The target is an IPExxxVDY family protein from Gilvibacter.

Target sequence: MRVERSVIYKFCKREVNLNCTDLYFYDEFVISQMHEGSLCNREAADEIVFAISQFYTENQPFHYISNRIHDYSISPIDLKWFLELLPTMRSYHVVFYDSPSKSHLELESLFAPIPIVAHKQLLHALDALLLQDQALAKYRS

Starting minibinder sequence: NNIEPLIAIISDDPDDEESYEAVPMLWNKKEGRFYYADDPGRELDMAPAAVFRPDGSAANVRPKLR

Co-folded model of the target and the binder:
Amino acid sequence: MRVERSVIYKFCKREVNLNCTDLYFYDEFVISQMHEGSLCNREAADEIVFAISQFYTENQPFHYISNRIHDYSISPIDLKWFLELLPTMRSYHVVFYDSPSKSHLELESLFAPIPIVAHKQLLHALDALLLQDQALAKYRS
Amino acid sequence: NNIEPLIAIISDDPDDEESYEAVPMLWNKKEGRFYYADDPGRELDMAPAAVFRPDGSAANVRPKLR
């Protein structure tokens, strides 16, 4: 489901529309929704990293959700480079709607410095974030 | 009595992406439980996918469920 058509859109704190993607910022997570036919290259990654650094200041941790509503690919090397630029990212999630090649996702996972968590629906990714944050809060109480 | 109004993102059918709703709740901090804002005797019996404050900020709470 597109973020702007979802029940959570009204809670979005900031929307940033880049050339390659739209970014939907929430307090502790950001959703990236790539435009149809966009090339996910290093220039695109630089734009996304800059936008993230402007919202999550002072190395604030966050979760990243790639809402892949359109067919696009990212080379595993470019994905690795992107994730290395964002060391404060707590988790990397992918929401896909068509059955992507299992070998492609496996290849991305081989290069990624953190696990890729795959979901079939946008709100399933949010439920996963809440579970992770609840586990972390257990050590603080 | 420490009751906080929150908004829970819930669905009776989590496999149907269009079934999710933002539902006003009363969060009882002492109990760790949600109750429906329009029917405060009715307890929420499911885990929400997300929780927000009315101002749109995220609330990092999860109810105790039976």
């Amino acid at each position: 489901m597109r973020v702007e058509r979802s029940v959570i859109y009204k809670f979005c704190k900031r929307e940033v529309n880049l050339n390659c993607t739209d970014l939907y910022f929430y307090d502790e997570f950001v959703i990236s929704q790539m435009h149809e036919g966009s090339l996910c290259n290093r220039e695109a990654a630089d734009e996304i990293v800059f936008a993230i650094s402007q919202f999550y200041t002072e190395n604030q941790p966050f979760h990243y959700i790639s809402n892949r509503i359109h067919d696009y690919s990212i080379s595993p090397i470019d994905l690795k480079w992107f994730l290395e630029l964002l060391p404060t990212m707590r988790s990397y999630h992918v929401v896909f709607y068509d059955s992507p090649s299992k070998s492609h996702l496996e290849l991305e996972s081989l290069f990624a410095p953190i696990p890729i968590v795959a979901h079939k629906q946008l709100l399933h990714a949010l439920d996963a974030l809440l579970l992770q944050d609840q586990a972390l809060a257990k050590y603080r109480s | 009595n420490n009751i906080e109004p929150l908004i829970a993102i819930i669905s009776d059918d989590p496999d149907d992406e269009e079934s999710y709703e933002a539902v006003p709740m009363l969060w009882n901090k002492k109990e760790g439980r949600f109750y429906y804002a329009d029917d405060p005797g009715r307890e929420l019996d499911m885990a929400p996918a997300a929780v927000f404050r009315p101002d749109g900020s995220a609330a990092n709470v999860r109810p105790k469920l039976r």

All structures and binding outcomes here are predictions from modelled interfaces, not measurements.

## Variant 1: Ala49 to Pro, Asn60 to Thr

Binder loop residue Ala49 touches target Leu123 and makes a backbone hydrogen bond with Asp127, while binder Asn60 lies against target Asp133. Summary for the pair: a predicted improvement.

Pro49 keeps those contacts and also packs against Asp127, and Thr60 adds target Leu130 and Gln134. A stiffer loop or broader packing could explain the gain. Both substitutions enter the parent sequence.

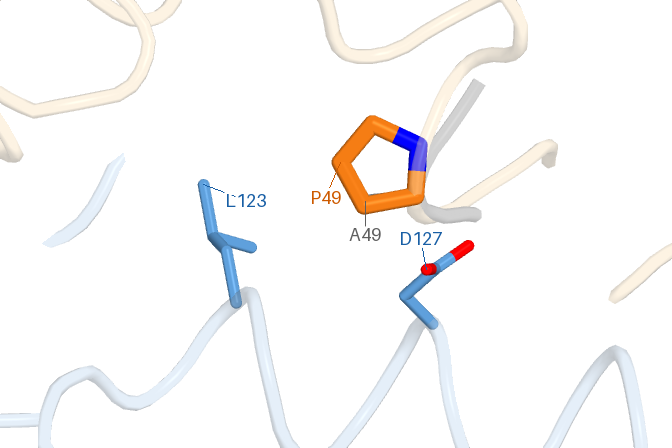
Ala49 to Pro beside Leu123 and Asp127, with the old side chain gray, the new one orange and target residues blue. Dashes in these pictures mark polar contacts in a single prediction; the text follows the consensus of the predictions, so the two can differ.

## Variant 2: Glu17 to Gln, Arg62 to Glu

Binder Glu17 hydrogen-bonds to the backbone of target Met1 and Leu122, and binder Arg62 forms a salt bridge with target Asp127. The double mutant should bind far less avidly than the parent sequence, according to the prediction.

No reliable binding geometry emerges. Gln17 lacks a charge that may suit backbone NH groups, and Glu62 would bring acid near acid, but their effects cannot be separated.

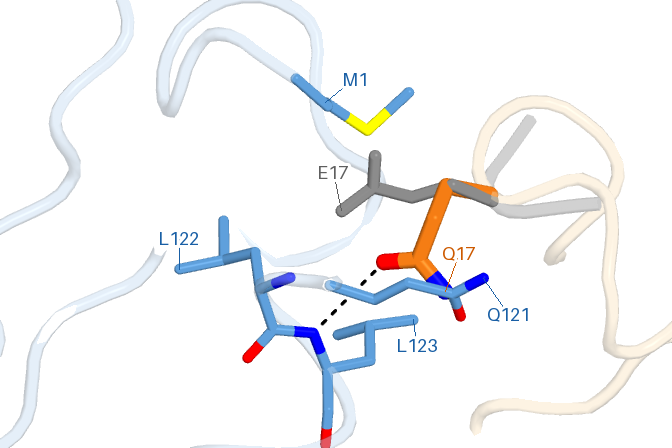
Glu17 to Gln, with target Met1, Gln121, Leu122 and Leu123.

## Variant 3: Tyr20 to His, Phe52 to Leu

Binder Tyr20, in a loop, rests on target Leu123, and strand residue Phe52 sits against target Ile8 and Phe11. Think of this pair as a large downgrade to predicted binding.

The binder has no dependable placement. Both replacements are smaller, so either may leave a hydrophobic patch poorly covered.

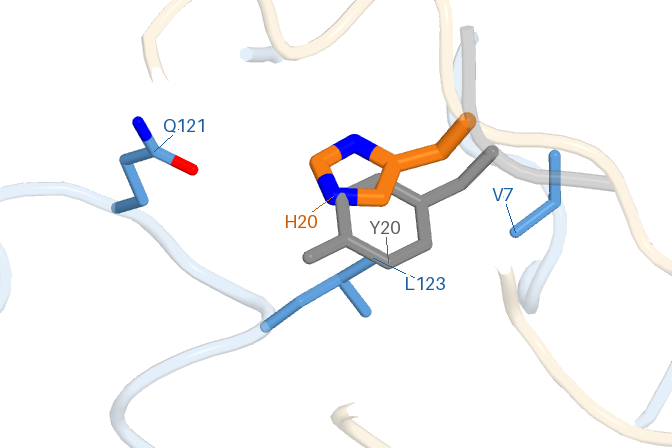
Tyr20 to His, with target Val7, Gln121 and Leu123.

## Variant 4: Arg62 to Gln

Besides pairing with target Asp127, the binder's Arg62 lies along Leu130, Leu131 and Gln134. The binder bearing Gln62 is predicted to engage the target less tightly than the parent sequence does.

Gln62 retains only Gln134, and neighboring Pro49 and Thr60 lose contacts too. In this setting, arginine's charge and reach probably help hold the loop against the target helix.

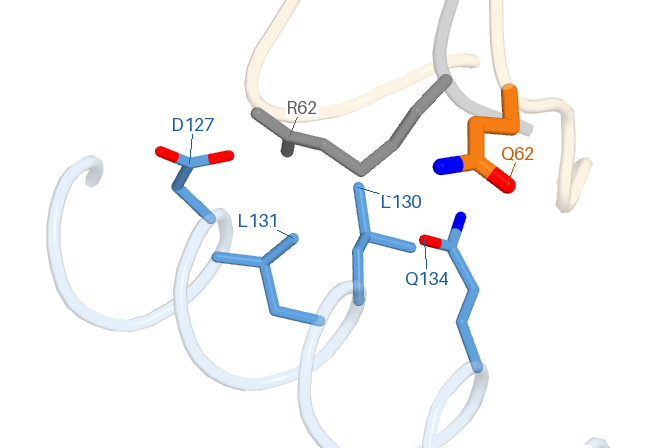
Arg62 to Gln, with target Asp127, Leu130, Leu131 and Gln134.

## Variant 5: Pro49 to Ala, Arg62 to Pro

Binder Pro49 packs against target Leu123 and Asp127, the latter also being Arg62's salt-bridge partner. Summary for these substitutions: a predicted setback.

Ala49 keeps only the backbone hydrogen bond, Pro62 just grazes target Gln134, and binder Thr60 loses its packing. Backbone hydrogen bonds gained elsewhere apparently do not compensate.

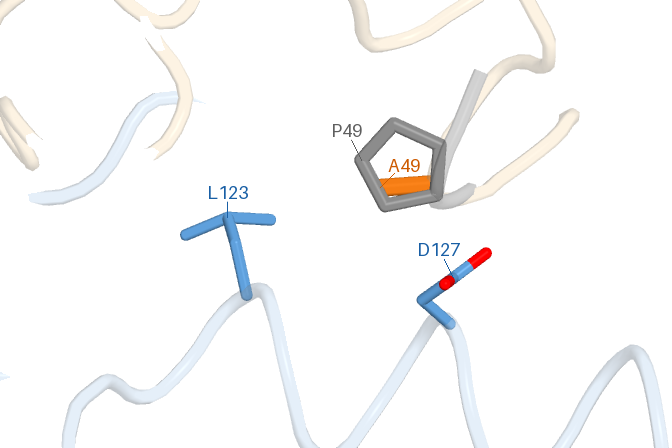
Pro49 to Ala, with target Leu123 and Asp127.

## Variant 6: Tyr20 to Met, Thr60 to Met

Binder Tyr20 covers target Leu123, and Thr60 meets target Leu130, Asp133 and Gln134. This mutant is expected to bind much less avidly than the parent sequence.

The model offers no trustworthy complex. Flexible methionine may be a poor substitute for the flat ring, the compact threonine, or both.

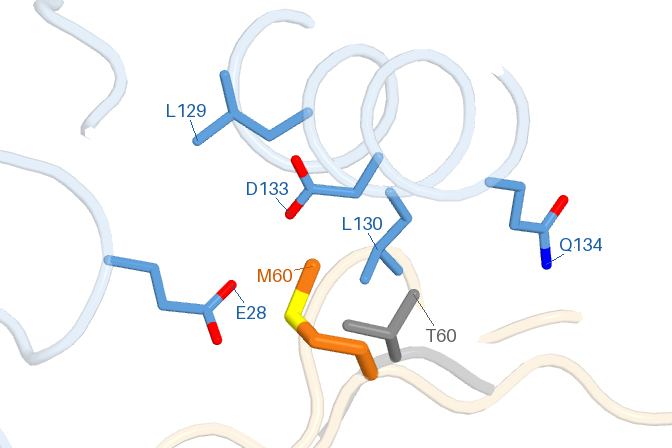
Thr60 to Met, with target Glu28, Leu130, Asp133 and Gln134.

## Variant 7: Glu18 to Asp

Binder Glu18, in a loop, touches target Met1. Think of Asp18 as a neutral substitution for predicted binding.

The shorter acid still reaches Met1, suggesting that length matters little here. The parent sequence keeps Glu18.

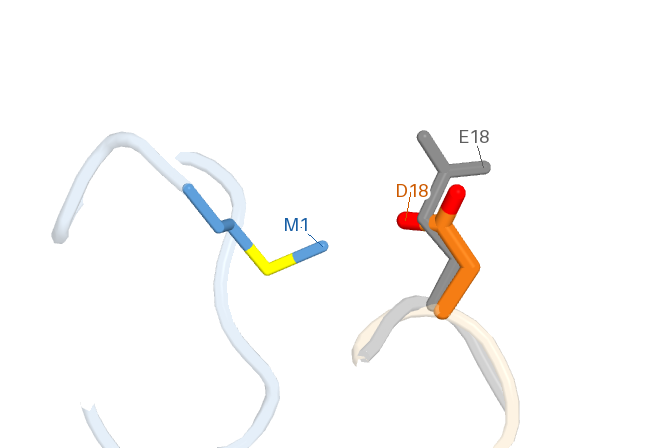
Glu18 to Asp, next to target Met1.

## Variant 8: Phe52 to Leu

Binder Phe52, which contacts target Ile8 and Phe11, now changes alone. The binder bearing Leu52 is predicted to engage the target far less tightly than the parent sequence does.

It finds no convincing position. Leucine is hydrophobic too, so the ring's size and shape probably matter. This substitution could account for variant 3 by itself, leaving the effect of His20 unknown.

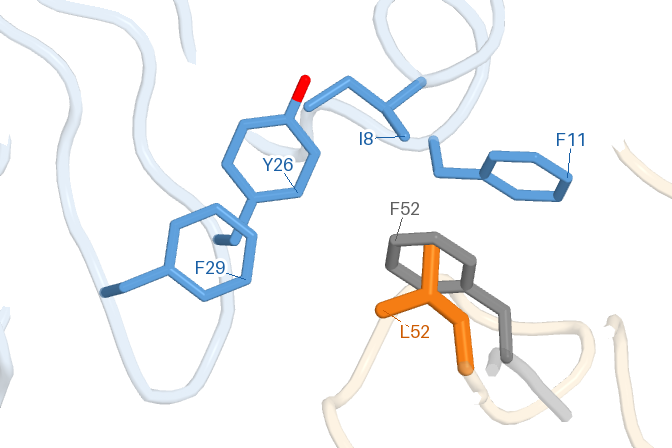
Phe52 to Leu, with target Ile8, Phe11, Tyr26 and Phe29.

## Variant 9: Asp15 to Pro, Glu17 to Gln

The backbone of binder Asp15 hydrogen-bonds to target Gln121, and Glu17 packs against Met1 and Gln121 while bonding to the target backbone. Summary for the pair: a large predicted setback.

The arrangement of the complex becomes uncertain. Proline may distort the loop. Gln17 is shared with variant 2, which casts suspicion on it without isolating it.

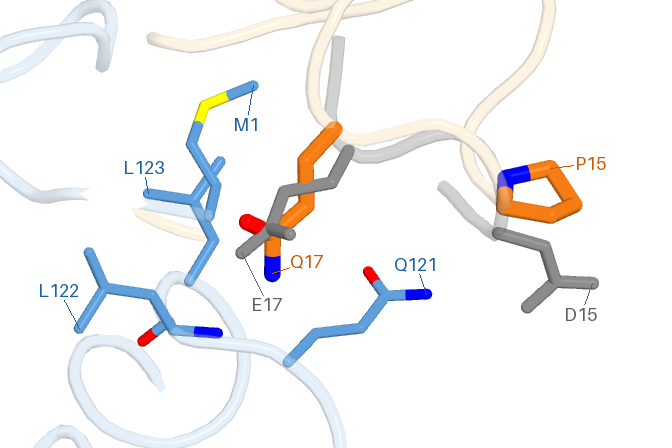
Asp15 to Pro and Glu17 to Gln, with target Met1, Gln121, Leu122 and Leu123.

## Variant 10: Ala22 to Met, Pro49 to Ala

Binder strand residue Ala22 touches target Phe11, and Pro49 sits on target Leu123 and Asp127. In the prediction, this mutant binds less avidly than the parent sequence.

Met22 adds target Lys10, but Ala49 only skims the helix and loses its backbone hydrogen bond. Together with variant 5, this hints that proline seats the loop better, though Met22 may share the cost.

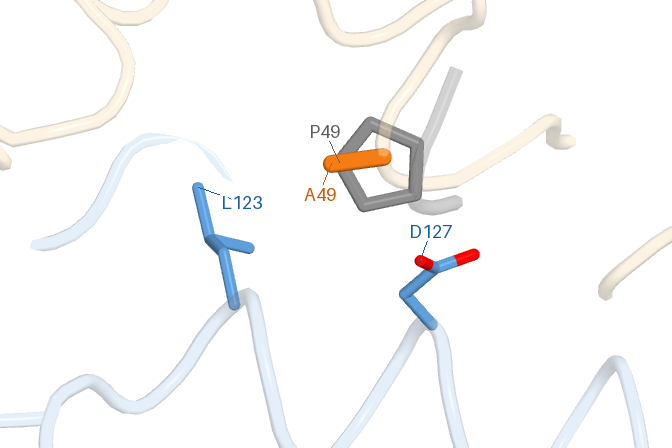
Pro49 to Ala, with target Leu123 and Asp127.

## Variant 11: Phe52 to Met, Gly56 to Phe

Binder Phe52 packs on target Ile8 and Phe11, while Gly56, in the next strand, hardly reaches target Phe11 and Lys13. Think of these substitutions as a major downgrade to modelled binding.

No credible docking results. Losing the ring at 52 may again be enough, and a bulky group replacing glycine could also crowd the interface or strain the backbone.

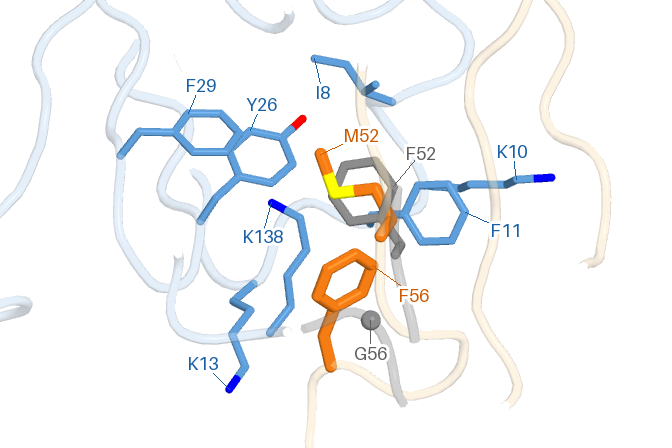
Phe52 to Met and Gly56 to Phe, with target Ile8, Phe11, Lys13 and Tyr26.

## Variant 12: Asp15 to Glu, Ala50 to Ile

Binder Asp15 bonds to target Gln121 through its backbone, and strand residue Ala50 touches target Leu126. The binder bearing both substitutions is predicted to engage the target far more tightly than the parent sequence does.

Glu15 keeps the same bond, while Ile50 spans target Phe29, Leu126 and Leu130. Filling this hydrophobic patch is the likelier explanation, although neither substitution is tested alone. The gain comes despite Pro49 losing its backbone bond and Thr60 some packing. Both substitutions are carried forward.

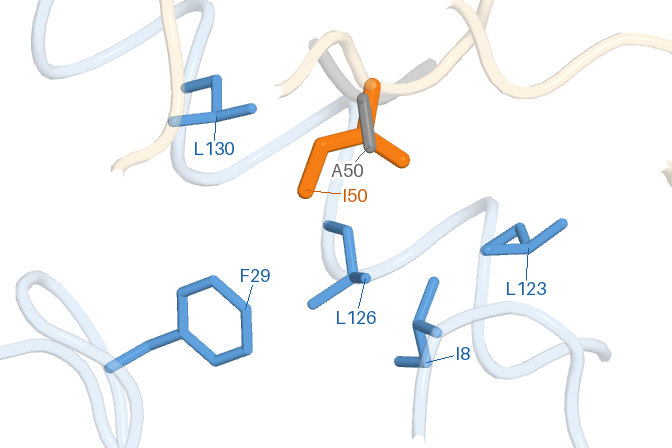
Ala50 to Ile, with target Phe29, Leu126 and Leu130.

## Variant 13: Phe34 to Leu

Binder Phe34 lies in a strand and has no consistent contact with the target. Summary for Leu34: an improvement in predicted binding.

Leu34 makes no steady contact either, so direct interactions do not explain the result. Binder Thr60 gains packing on target Leu131 and Gln134, perhaps through a small adjustment of the fold. Leu34 joins the parent sequence.

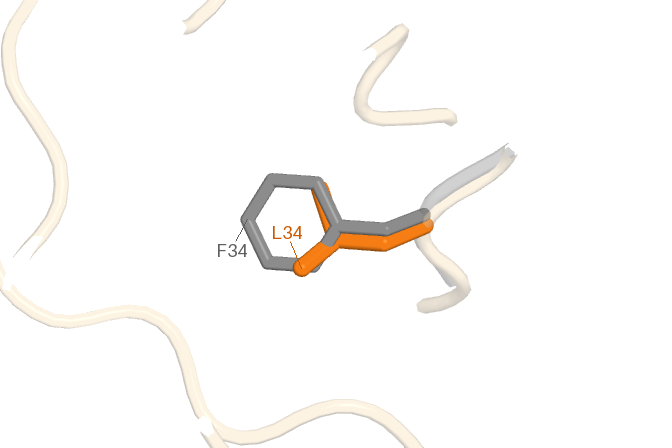
Phe34 to Leu, with no target residue close enough to be drawn.

## Variant 14: Pro49 to Met, Ala58 to Asp

Binder Pro49 contacts target Leu123 and Asp127. Strand residue Ala58 touches target Leu130 and makes a backbone hydrogen bond to Glu28. The mutant is expected to bind far less avidly than the parent sequence.

Met49 keeps proline's partners and adds target His124, but Asp58 lands near target Asp27 and Glu28. Charge repulsion is a plausible cause, possibly compounded by a looser loop at 49.

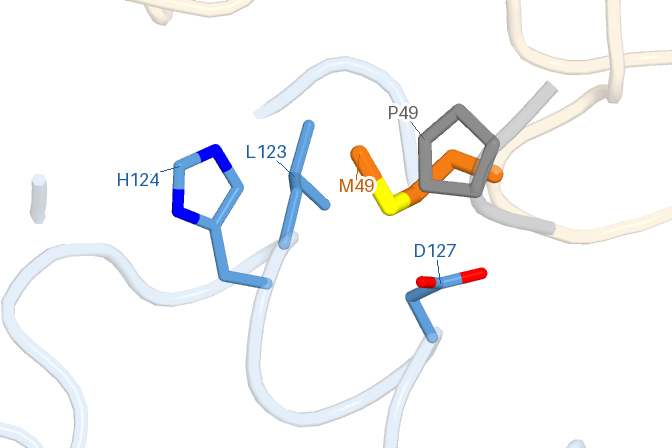
Pro49 to Met, with target Leu123, His124 and Asp127.

## Variant 15: Ile9 to Ala, Arg62 to Gln

Binder strand residue Ile9 packs against target Val7 and Leu123, while Arg62 pairs with target Asp127 and touches Leu131. Think of the combination as neutral for predicted binding.

Ala9 scarcely reaches Val7, and Gln62 trades the salt bridge for a hydrogen bond to target Gln134. Binder Tyr20 now meets Val7, and Glu17 gains target Leu122 and Leu123, which may offset the losses. Given variant 4, arginine's value seems to depend on the surrounding sequence. Neither substitution is kept.

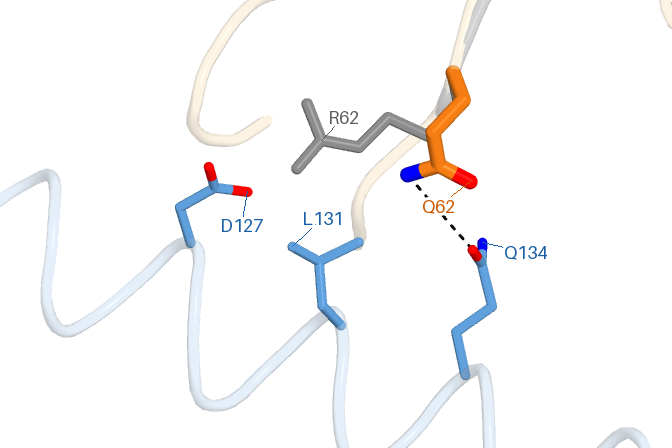
Arg62 to Gln, with target Asp127, Leu131 and Gln134.

## Variant 16: Glu17 to His, Tyr20 to Arg

Binder Glu17 hydrogen-bonds to the backbone of target Met1 and touches Gln121, and Tyr20 rests on target Leu123. The binder bearing this pair is predicted to engage the target much less tightly than the parent sequence does.

The binder shifts. His17 moves to target His124, and Arg20 keeps Leu123 while forming a salt bridge with Asp127. That new pairing apparently cannot make up for the loop losing its hold on Met1.

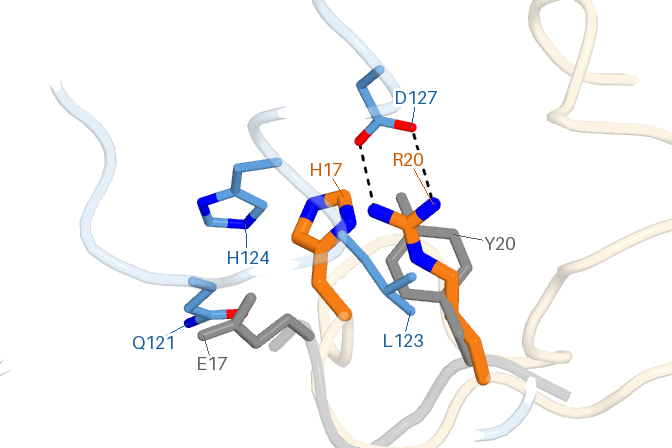
Glu17 to His and Tyr20 to Arg, with the old binder overlaid on the new pose near target Gln121, Leu123, His124 and Asp127.

## The final design

Variant 13 is the best overall, carrying Glu15, Leu34, Pro49, Ile50 and Thr60. Its modelled interface is confident, and its predicted binding is far better than the starting design's.

Final sequence: NNIEPLIAIISDDPEDEESYEAVPMLWNKKEGRLYYADDPGRELDMAPPIVFRPDGSAATVRPKLR

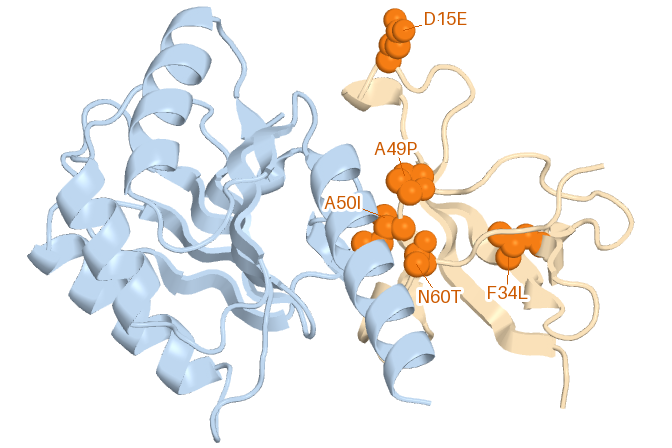
The final complex, with the target pale blue, the binder pale orange and side chains that differ from the start as orange spheres.

## What the target wants

The predictions favor well-fitted hydrophobic side chains on the binder's strands: the aromatic Phe52 against target Ile8, Phe11 and Tyr26, and the branched Ile50 against target Phe29, Leu126 and Leu130. Along the target helix they favor rigid Pro49, compact Thr60 and Arg62 opposite Asp127, though Gln62 is tolerated alongside Ala9 in the later background. Away from the interface, they prefer leucine to phenylalanine at binder position 34.

Near target Met1 and Leu123, the models support keeping the binder's acidic Glu17 and aromatic Tyr20, although neither is changed alone. Binder position 18 accepts either acid.

The clearest thing to avoid is shrinking Phe52 to leucine. On evidence from paired substitutions, the predictions also disfavor acids at binder positions 58 and 62, which face target acids, as well as proline at 15 and bulk at 56.